# Nanobody design against an EthD family reductase

The target was a bacterial EthD family reductase.

Target sequence: MKEGRYLWLVTSKAAPGKEEEYNKWYDQHVATFFKFPGLKRVVRNRCYQPMQNPDSCPQYVVIYEFDKKEDLEVFVKSDAAEAARKEFEEGWKGFGDFLWSGWYEPVKKLER

Starting nanobody, numbered sequentially along the chain: EVQLVESGGGLVQAGGSLRLSCVASGITFSSNNRAWYRQPPGNERDWVATIGYGGIYYADSVKGRFTVSRDNAKNTLYLQMNSLEPEDTATYYCWDPYLLIWGQGTLVTVSS

This is the structural model for those sequences.
């Protein structure tokens, strides 16, 4: 039986009037991370309908998926992660704000 | 190269105070999120405090005794530790959850 995946969730919002620039940068940024073979899936998601207080709902969430906890630990030291850090240092120009992030372990999986 | 460097650890008597610093270098602007963790001898790394979206958050065991602050001009995060107890003995680490980097740690020893 295939276990659930380990997740790295990163939430953010675009600065006013900068959403196109923010998305263009971020689309490349996740592709840079994705060069790490242990990163099995990345999805960038935009909130289209907040269900509660809109101020508490991040505009964007990126979901990075790893099969094993060890892959996440190796990822931190990887060439892909290093390249992504340099990309941030050289190219982030204030077109958004990061809100919160965390590492999540699977607890329960249902699959159809 | 992006680095986090902790300082300010040392030996202190119970009831005493210490101020820890975490300096980030290699970054062209301030990170929105940063955290303090600690690792007591022979134990796992425990969360202590976070500065991030929505404010500053503390573990119950340090609430009212520890205070986090930041100086954006110096790219420095501080941990003011008051009313120290022997149970606070640990190596204290600075963590940037977006950049996926830890500092090297600074040892705090609280004697009774």
């Amino acid at each position: 039986m295939k276990e659930g995946r380990y997740l790295w969730l990163v939430t953010s919002k675009a600065a006013p009037g900068k959403e196109e620039e923010y998305n263009k940068w971020y689309d490349q940024h996740v592709a840079t991370f994705f060069k790490f073979p242990g990163l099995k899936r990345v999805v960038r998601n935009r909130c289209y309908q907040p269900m509660q207080n809109p101020d508490s709902c991040p505009q964007y969430v990126v979901i990075y998926e790893f099969d094993k906890k060890e892959d996440l630990e190796v990822f931190v030291k990887s060439d892909a992660a290093e390249a992504a850090r340099k990309e941030f240092e050289e190219g982030w120009k204030g077109f958004g704000d990061f809100l919160w992030s965390g590492w999540y372990e699977p607890v329960k999986k249902l699959e159809r | 190269e992006v680095q986090l460097v902790e300082s300010g650890g040392g030996l202190v008597q119970a009831g005493g105070s210490l101020r820890l610093s975490c300096v980030a270098s290699g970054i062209t602007f301030s990170s929105n999120n940063r955290a303090w963790y600690r690792q007591p001898p022979g134990n796992e790394r425990d969360w202590v405090a976070t500065i991030g979206y929505g404010g500053i958050y503390y573990a119950d065991s340090v609430k009212g005794r520890f205070t986090v602050s930041r100086d954006n001009a110096k790219n420095t995060l501080y941990l003011q530790m008051n009313s120290l107890e022997p149970e606070d003995t640990a190596t204290y680490y600075c963590w940037d959850p977006y950049l996926l980097i830890w500092g090297q740690g600074t040892l705090v020893t609280v004697s009774s």

Every structure and outcome described here was predicted by computation, and none was measured.

## The CDR3 and CDR2 loops

The first design carried Leu99Arg in the nanobody's CDR3. The starting design had no reliably modelled position on the target, so the leucine had no known partners. The mutant ranked about level with the start, which remained the running best. Its placement was equally uncertain.

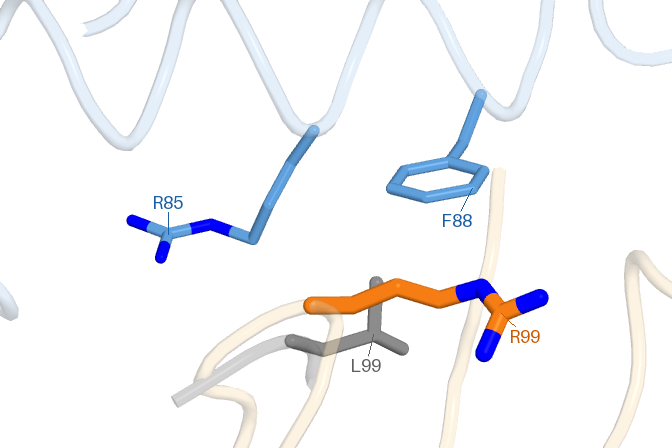
Leu99Arg near target Arg85 and Phe88, with the old side chain gray, the new one orange and target residues blue. The close-ups each come from a single predicted structure, whose polar contacts are dashed; the text follows the consensus of the predictions, so the two can differ.

Leu100Glu placed an acid at the neighbouring CDR3 position, where the leucine also lacked defined contacts. This design ranked lower and was dropped. The complex remained unresolved, so no particular interaction could be blamed.

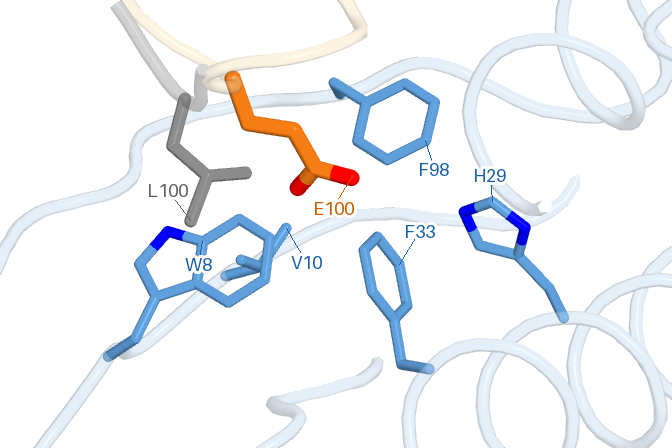
Leu100Glu with target Trp8, Val10, His29, Phe33 and Phe98, the old binder overlaid on the new pose.

In CDR2, Tyr53Met exchanged a tyrosine of unknown contacts for a flexible, nonpolar side chain. Predicted binding was essentially unchanged, and the tyrosine stayed. The methionine only grazed target Phe98 and Leu99, apparently too lightly to matter.

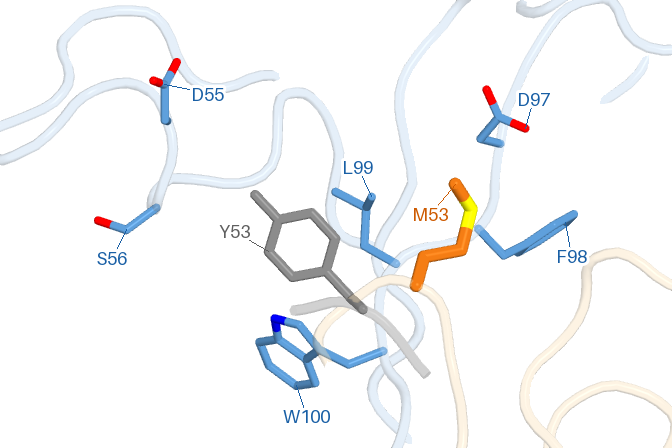
Tyr53Met beside target Asp55, Asp97, Phe98, Leu99 and Trp100.

Tyr98Met made the same substitution in CDR3, again at a residue with no established partners. It had no appreciable effect on the ranking and was not kept. The nanobody still found no dependable orientation.

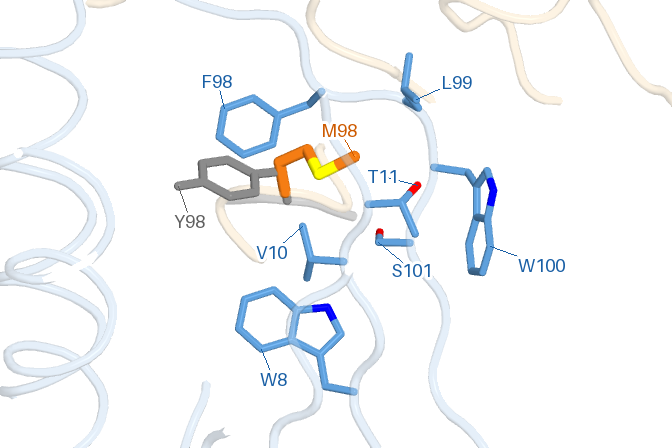
Tyr98Met with target Trp8, Val10, Phe98 and Ser101.

Leu99Glu introduced a negative charge in place of the starting design's unanchored Leu99. The mutation was expected to hurt binding and was discarded. An acid thus seemed less acceptable here than arginine, although the uncertain model could not show why.

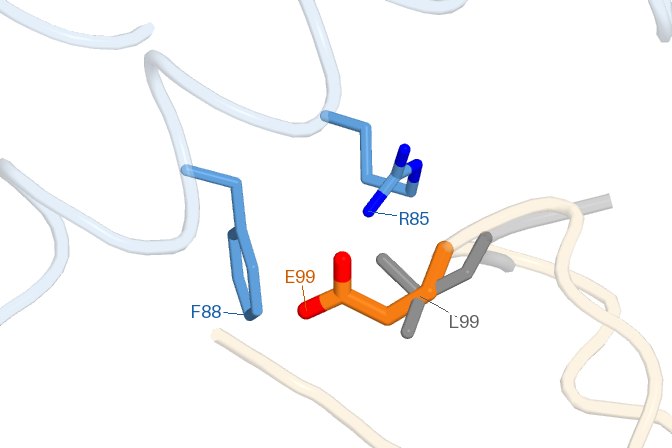
Leu99Glu near target Arg85 and Phe88.

Tyr98Pro replaced the CDR3 tyrosine, whose surroundings were still undefined, with a second proline directly after Pro97. The design ranked below the start and was set aside. No trustworthy complex emerged. Proline restricts the backbone and removes its amide hydrogen, either of which may have disfavoured a useful loop shape.

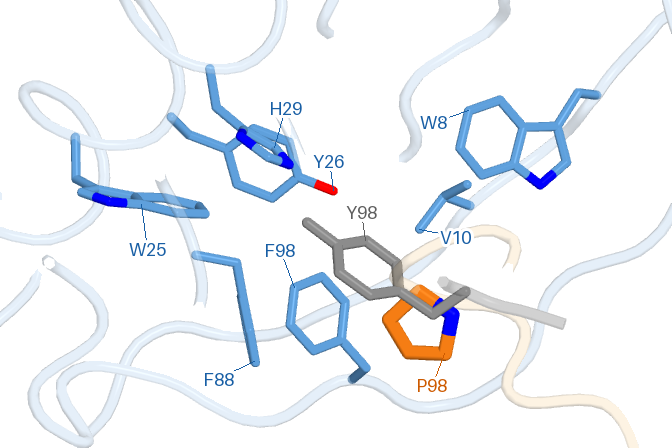
Tyr98Pro with target Trp8, Val10, Tyr26, His29, Phe88 and Phe98.

Tyr98Ile offered a compact, branched hydrocarbon in place of the same unplaced tyrosine. Predicted binding was stronger, and this design became the running best. The nanobody now adopted a defined position, with Ile98 resting against Phe98 on a target strand. Isoleucine branches at the β-carbon and favours an extended backbone, so it may have both shaped the loop and fitted the aromatic surface in a way that tyrosine, methionine and proline did not.

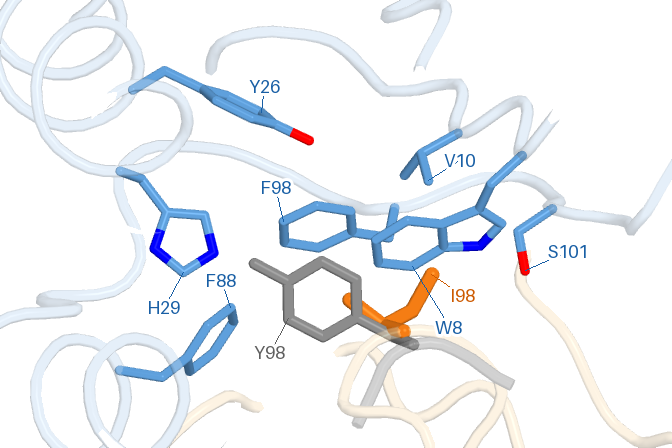
Tyr98Ile among target Trp8, Val10, Phe88, Phe98 and Ser101.

## The aromatic surface and CDR1

The next design added Leu100Tyr. In the running best, the nanobody's Leu100 lay between Trp8 and Trp103 on the target's strands and Phe75 and Val76 on a helix, while its backbone hydrogen-bonded to target Arg85. The mutant ranked far lower and was rejected. It could no longer be placed reliably, which suggested that this greasy pocket had no room for a large ring with a polar tip. The same nonpolar lining offered a possible reason for the earlier result with glutamate.

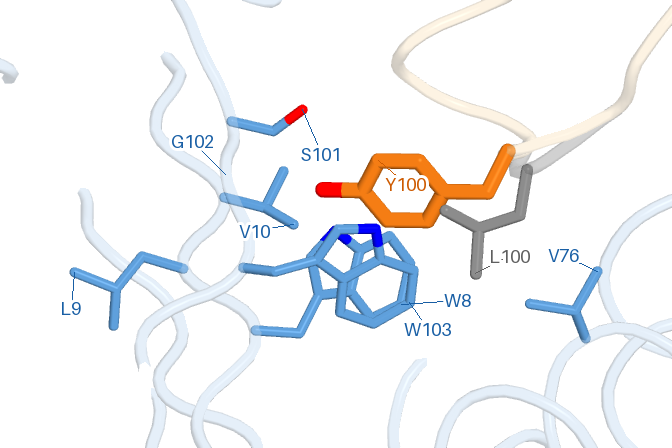
Leu100Tyr with target Trp8, Val10, Val76 and Trp103, the variant overlaid on the earlier design's pose.

Gly26Lys added a long, positive side chain to CDR1, where the glycine had just brushed target Glu89. The ranking hardly moved, and glycine was retained. The lysine lay against Glu89 without forming a salt bridge, so the proximity of opposite charges seemed to be worth little here.

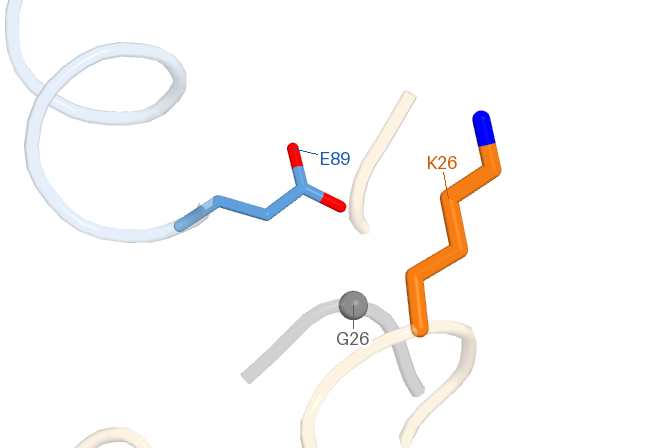
Gly26Lys next to target Glu89.

Ile98Leu shifted the branch point of the CDR3 side chain that touched target Phe98. Predicted binding was weaker, so isoleucine stayed. With leucine, the nanobody's position became uncertain again. Since the two residues are isomers, the comparison suggested that shape mattered here as well as hydrophobicity.

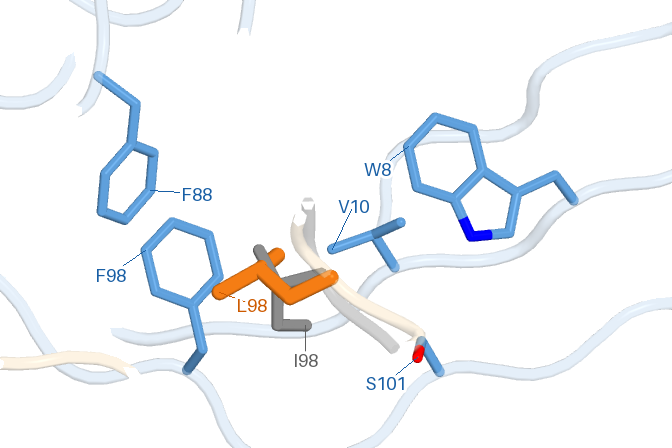
Ile98Leu with target Trp8, Val10, Phe88 and Phe98.

Leu100Ile made the opposite exchange at the residue enclosed by target Trp8, Phe75, Val76 and Trp103. This design ranked higher and took over as the running best. Ile100 kept those partners and the backbone bond to Arg85, and it also reached target Phe33. Elsewhere, the nanobody's Ile98 gained contact with target Phe88, while its Tyr53 lost contact with target Lys13 and Asp97. The likely explanation was a closer fit of CDR3 to the aromatic surface, which outweighed the losses in CDR2.

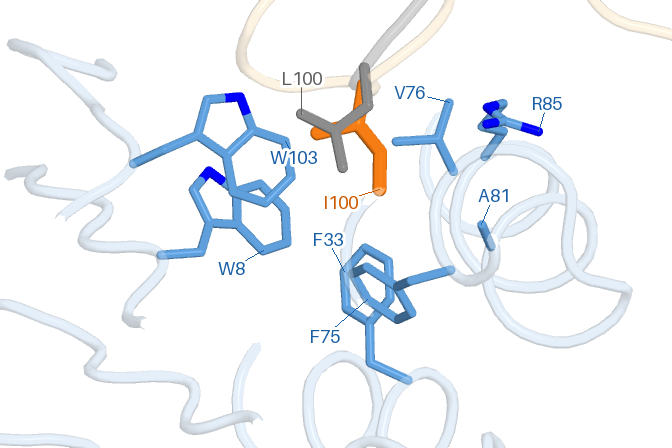
Leu100Ile among target Trp8, Phe33, Phe75, Val76, Arg85 and Trp103.

## The strand from Phe98 to Trp103

Asn33Trp enlarged a CDR1 residue that had hydrogen-bonded to the backbone of target Phe98. The design fell below the running best and was not carried forward. The tryptophan bonded instead to the backbone of target Leu99 and lay against Leu99 and Trp100. These added contacts did not explain the decline, although fitting so bulky a ring beside the strand may have carried a cost.

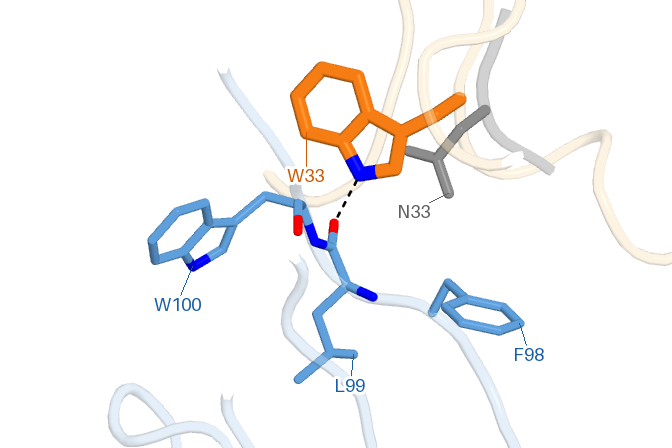
Asn33Trp alongside target Phe98, Leu99 and Trp100.

Pro97Asp changed a CDR3 residue whose contact with the target had been a hydrogen bond from its backbone to Ser101. Predicted binding was far stronger, and the design became the new running best. The aspartate side chain hydrogen-bonded to target Ser101 and Trp103 and to the backbone of Gly102, while its own backbone bonded to target Trp8. The nanobody's Asn33 moved from the backbone of target Phe98 to that of Leu99 and also bonded to Ser101. Its Tyr53 gained contact with target Trp100, although its Trp95 lost contact with target Trp103. A short carboxylate can accept hydrogen bonds from several directions, and here it probably fixed the alignment of the loops along the strand.

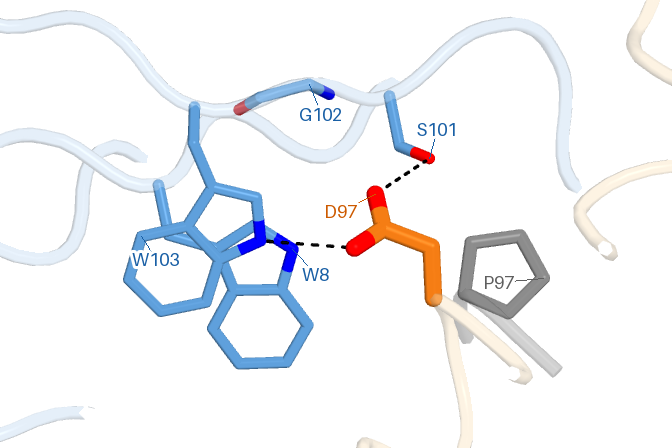
Pro97Asp with target Trp8, Ser101, Gly102 and Trp103.

Tyr53Asp was made in CDR2, where the tyrosine now hydrogen-bonded to Asp55 in a target loop and lay against that residue, Leu99 and Trp100. The mutation was expected to hurt binding greatly and was dropped. The nanobody shifted, and the new aspartate sat near the like charge of target Asp97. The nanobody's Phe29 left target Phe88 and Phe98, and its Asn33 lost the bond to Ser101. Both the missing ring and charge repulsion plausibly contributed.

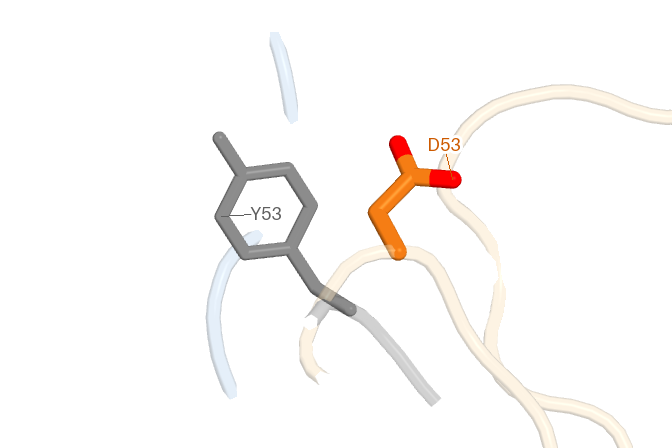
Tyr53Asp with the old binder overlaid on the new pose, where no target residue was close enough to be drawn.

Tyr53Arg put the opposite charge in place of the same ring over target Asp55, Leu99 and Trp100. This design ranked far below the running best and was discarded. The arginine formed a salt bridge with target Asp97, but it came near the positive Lys13 and kept none of the tyrosine's contacts. The nanobody's Trp95 regained target Trp103, whereas its Phe29 lost Phe88, Trp92 and Phe98. With both charges disfavoured, the site appeared to prefer an uncharged residue able to cover the strand. Methionine had made no difference earlier, but that design had been built before the nanobody had a defined position.

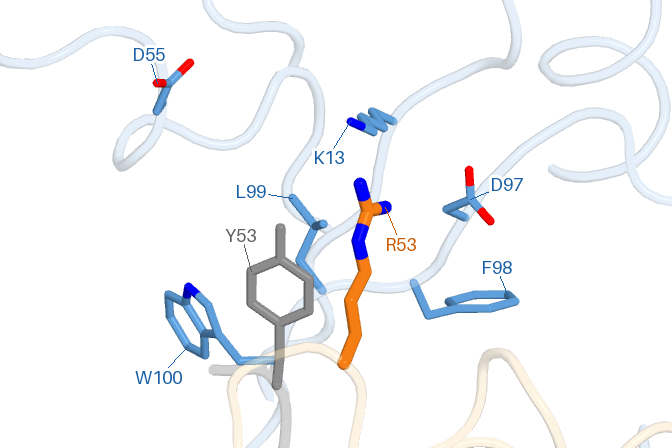
Tyr53Arg with target Lys13, Asp55, Asp97, Leu99 and Trp100.

## The centre of CDR3

Ile98Thr preserved the β-branch but shortened the side chain and added a hydroxyl where isoleucine touched target Phe88 and Phe98. Much weaker binding was predicted, and isoleucine was retained. Threonine still touched both rings, but the nanobody's Phe29 lost target Phe98, and its Asp97 bonded to Trp8 through the side chain instead of the backbone. Together with the leucine result, this implied that position 98 needed both β-branching and a fully nonpolar surface.

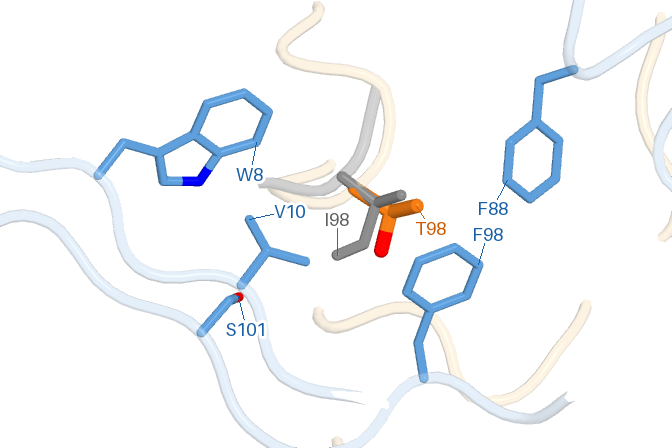
Ile98Thr among target Trp8, Val10, Phe88 and Phe98.

Trp95Leu reduced a large aromatic residue at the start of CDR3 that leaned on target Val76. The ranking dropped steeply, so tryptophan stayed. The leucine made no lasting contact with the target, and the nanobody's Asn33 lost its bond to target Ser101. The indole probably supplied the reach to the helix and may also have supported the neighbouring loops.

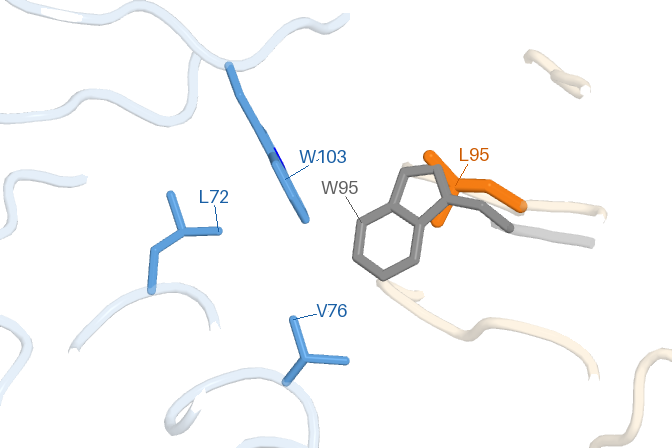
Trp95Leu near target Leu72, Val76 and Trp103.

Asp97Phe substituted an aromatic ring for the CDR3 aspartate that bonded to target Trp8, Ser101, Gly102 and Trp103. The design ranked much lower and was rejected. Phenylalanine made only a backbone bond to Ser101, as proline had. The nanobody's Asn33 lost its bonds to target Leu99 and Ser101, and its Tyr53 moved from target Trp100 back to Lys13 and Asp97. This reversal supported the inference that the aspartate's hydrogen bonds organised the wider interface, despite the aromatic residues around it.

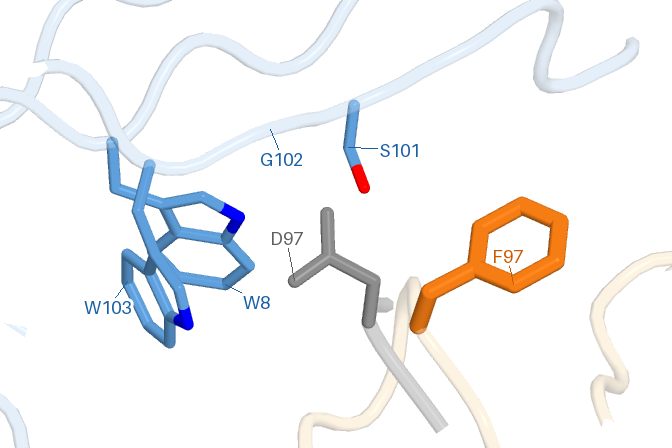
Asp97Phe with target Trp8, Ser101, Gly102 and Trp103.

## The interface as a whole

The best design overall combined Pro97Asp, Tyr98Ile and Leu100Ile. It ranked far above the start, and its interface was predicted with confidence.

Final sequence: EVQLVESGGGLVQAGGSLRLSCVASGITFSSNNRAWYRQPPGNERDWVATIGYGGIYYADSVKGRFTVSRDNAKNTLYLQMNSLEPEDTATYYCWDDILIIWGQGTLVTVSS

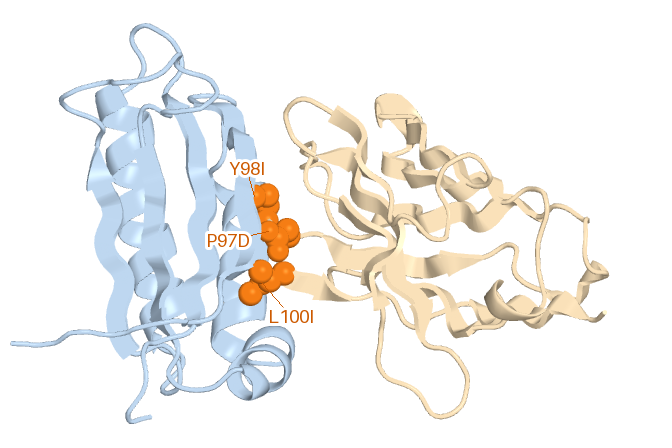
The final complex, with the target pale blue, the binder pale orange and the side chains that differ from the start shown as orange spheres.

The predictions favoured a binder that combined close nonpolar packing with a short polar anchor in CDR3. Aspartate at position 97 supplied the anchor, bonding to target Trp8, Ser101, Gly102 and Trp103, with the nanobody's Asn33 engaging the same strand. Isoleucine was preferred at position 98, against target Phe88 and Phe98, and at position 100, which finally lay against target Trp8, Phe33, Phe75 and Ala81. Large aromatic residues were favoured on the flanks, with Trp95 on target Val76 and Tyr53 over target Asp55, Leu99 and Trp100.

The nanobody's Phe29 also met target Phe88, Trp92 and Phe98, its Ile27 and Thr28 met Glu89, and its Val2, Leu99 and Ile101 gathered around Arg85. Of these, only Leu99 was varied, and only before the complex was defined.

The predictions argued against either charge at nanobody position 53, acids at 99 and 100, and bulky rings at 33, 97 and 100. They also disfavoured proline at 97, the replacement of Trp95 with leucine, and even the close substitutes leucine and threonine for Ile98.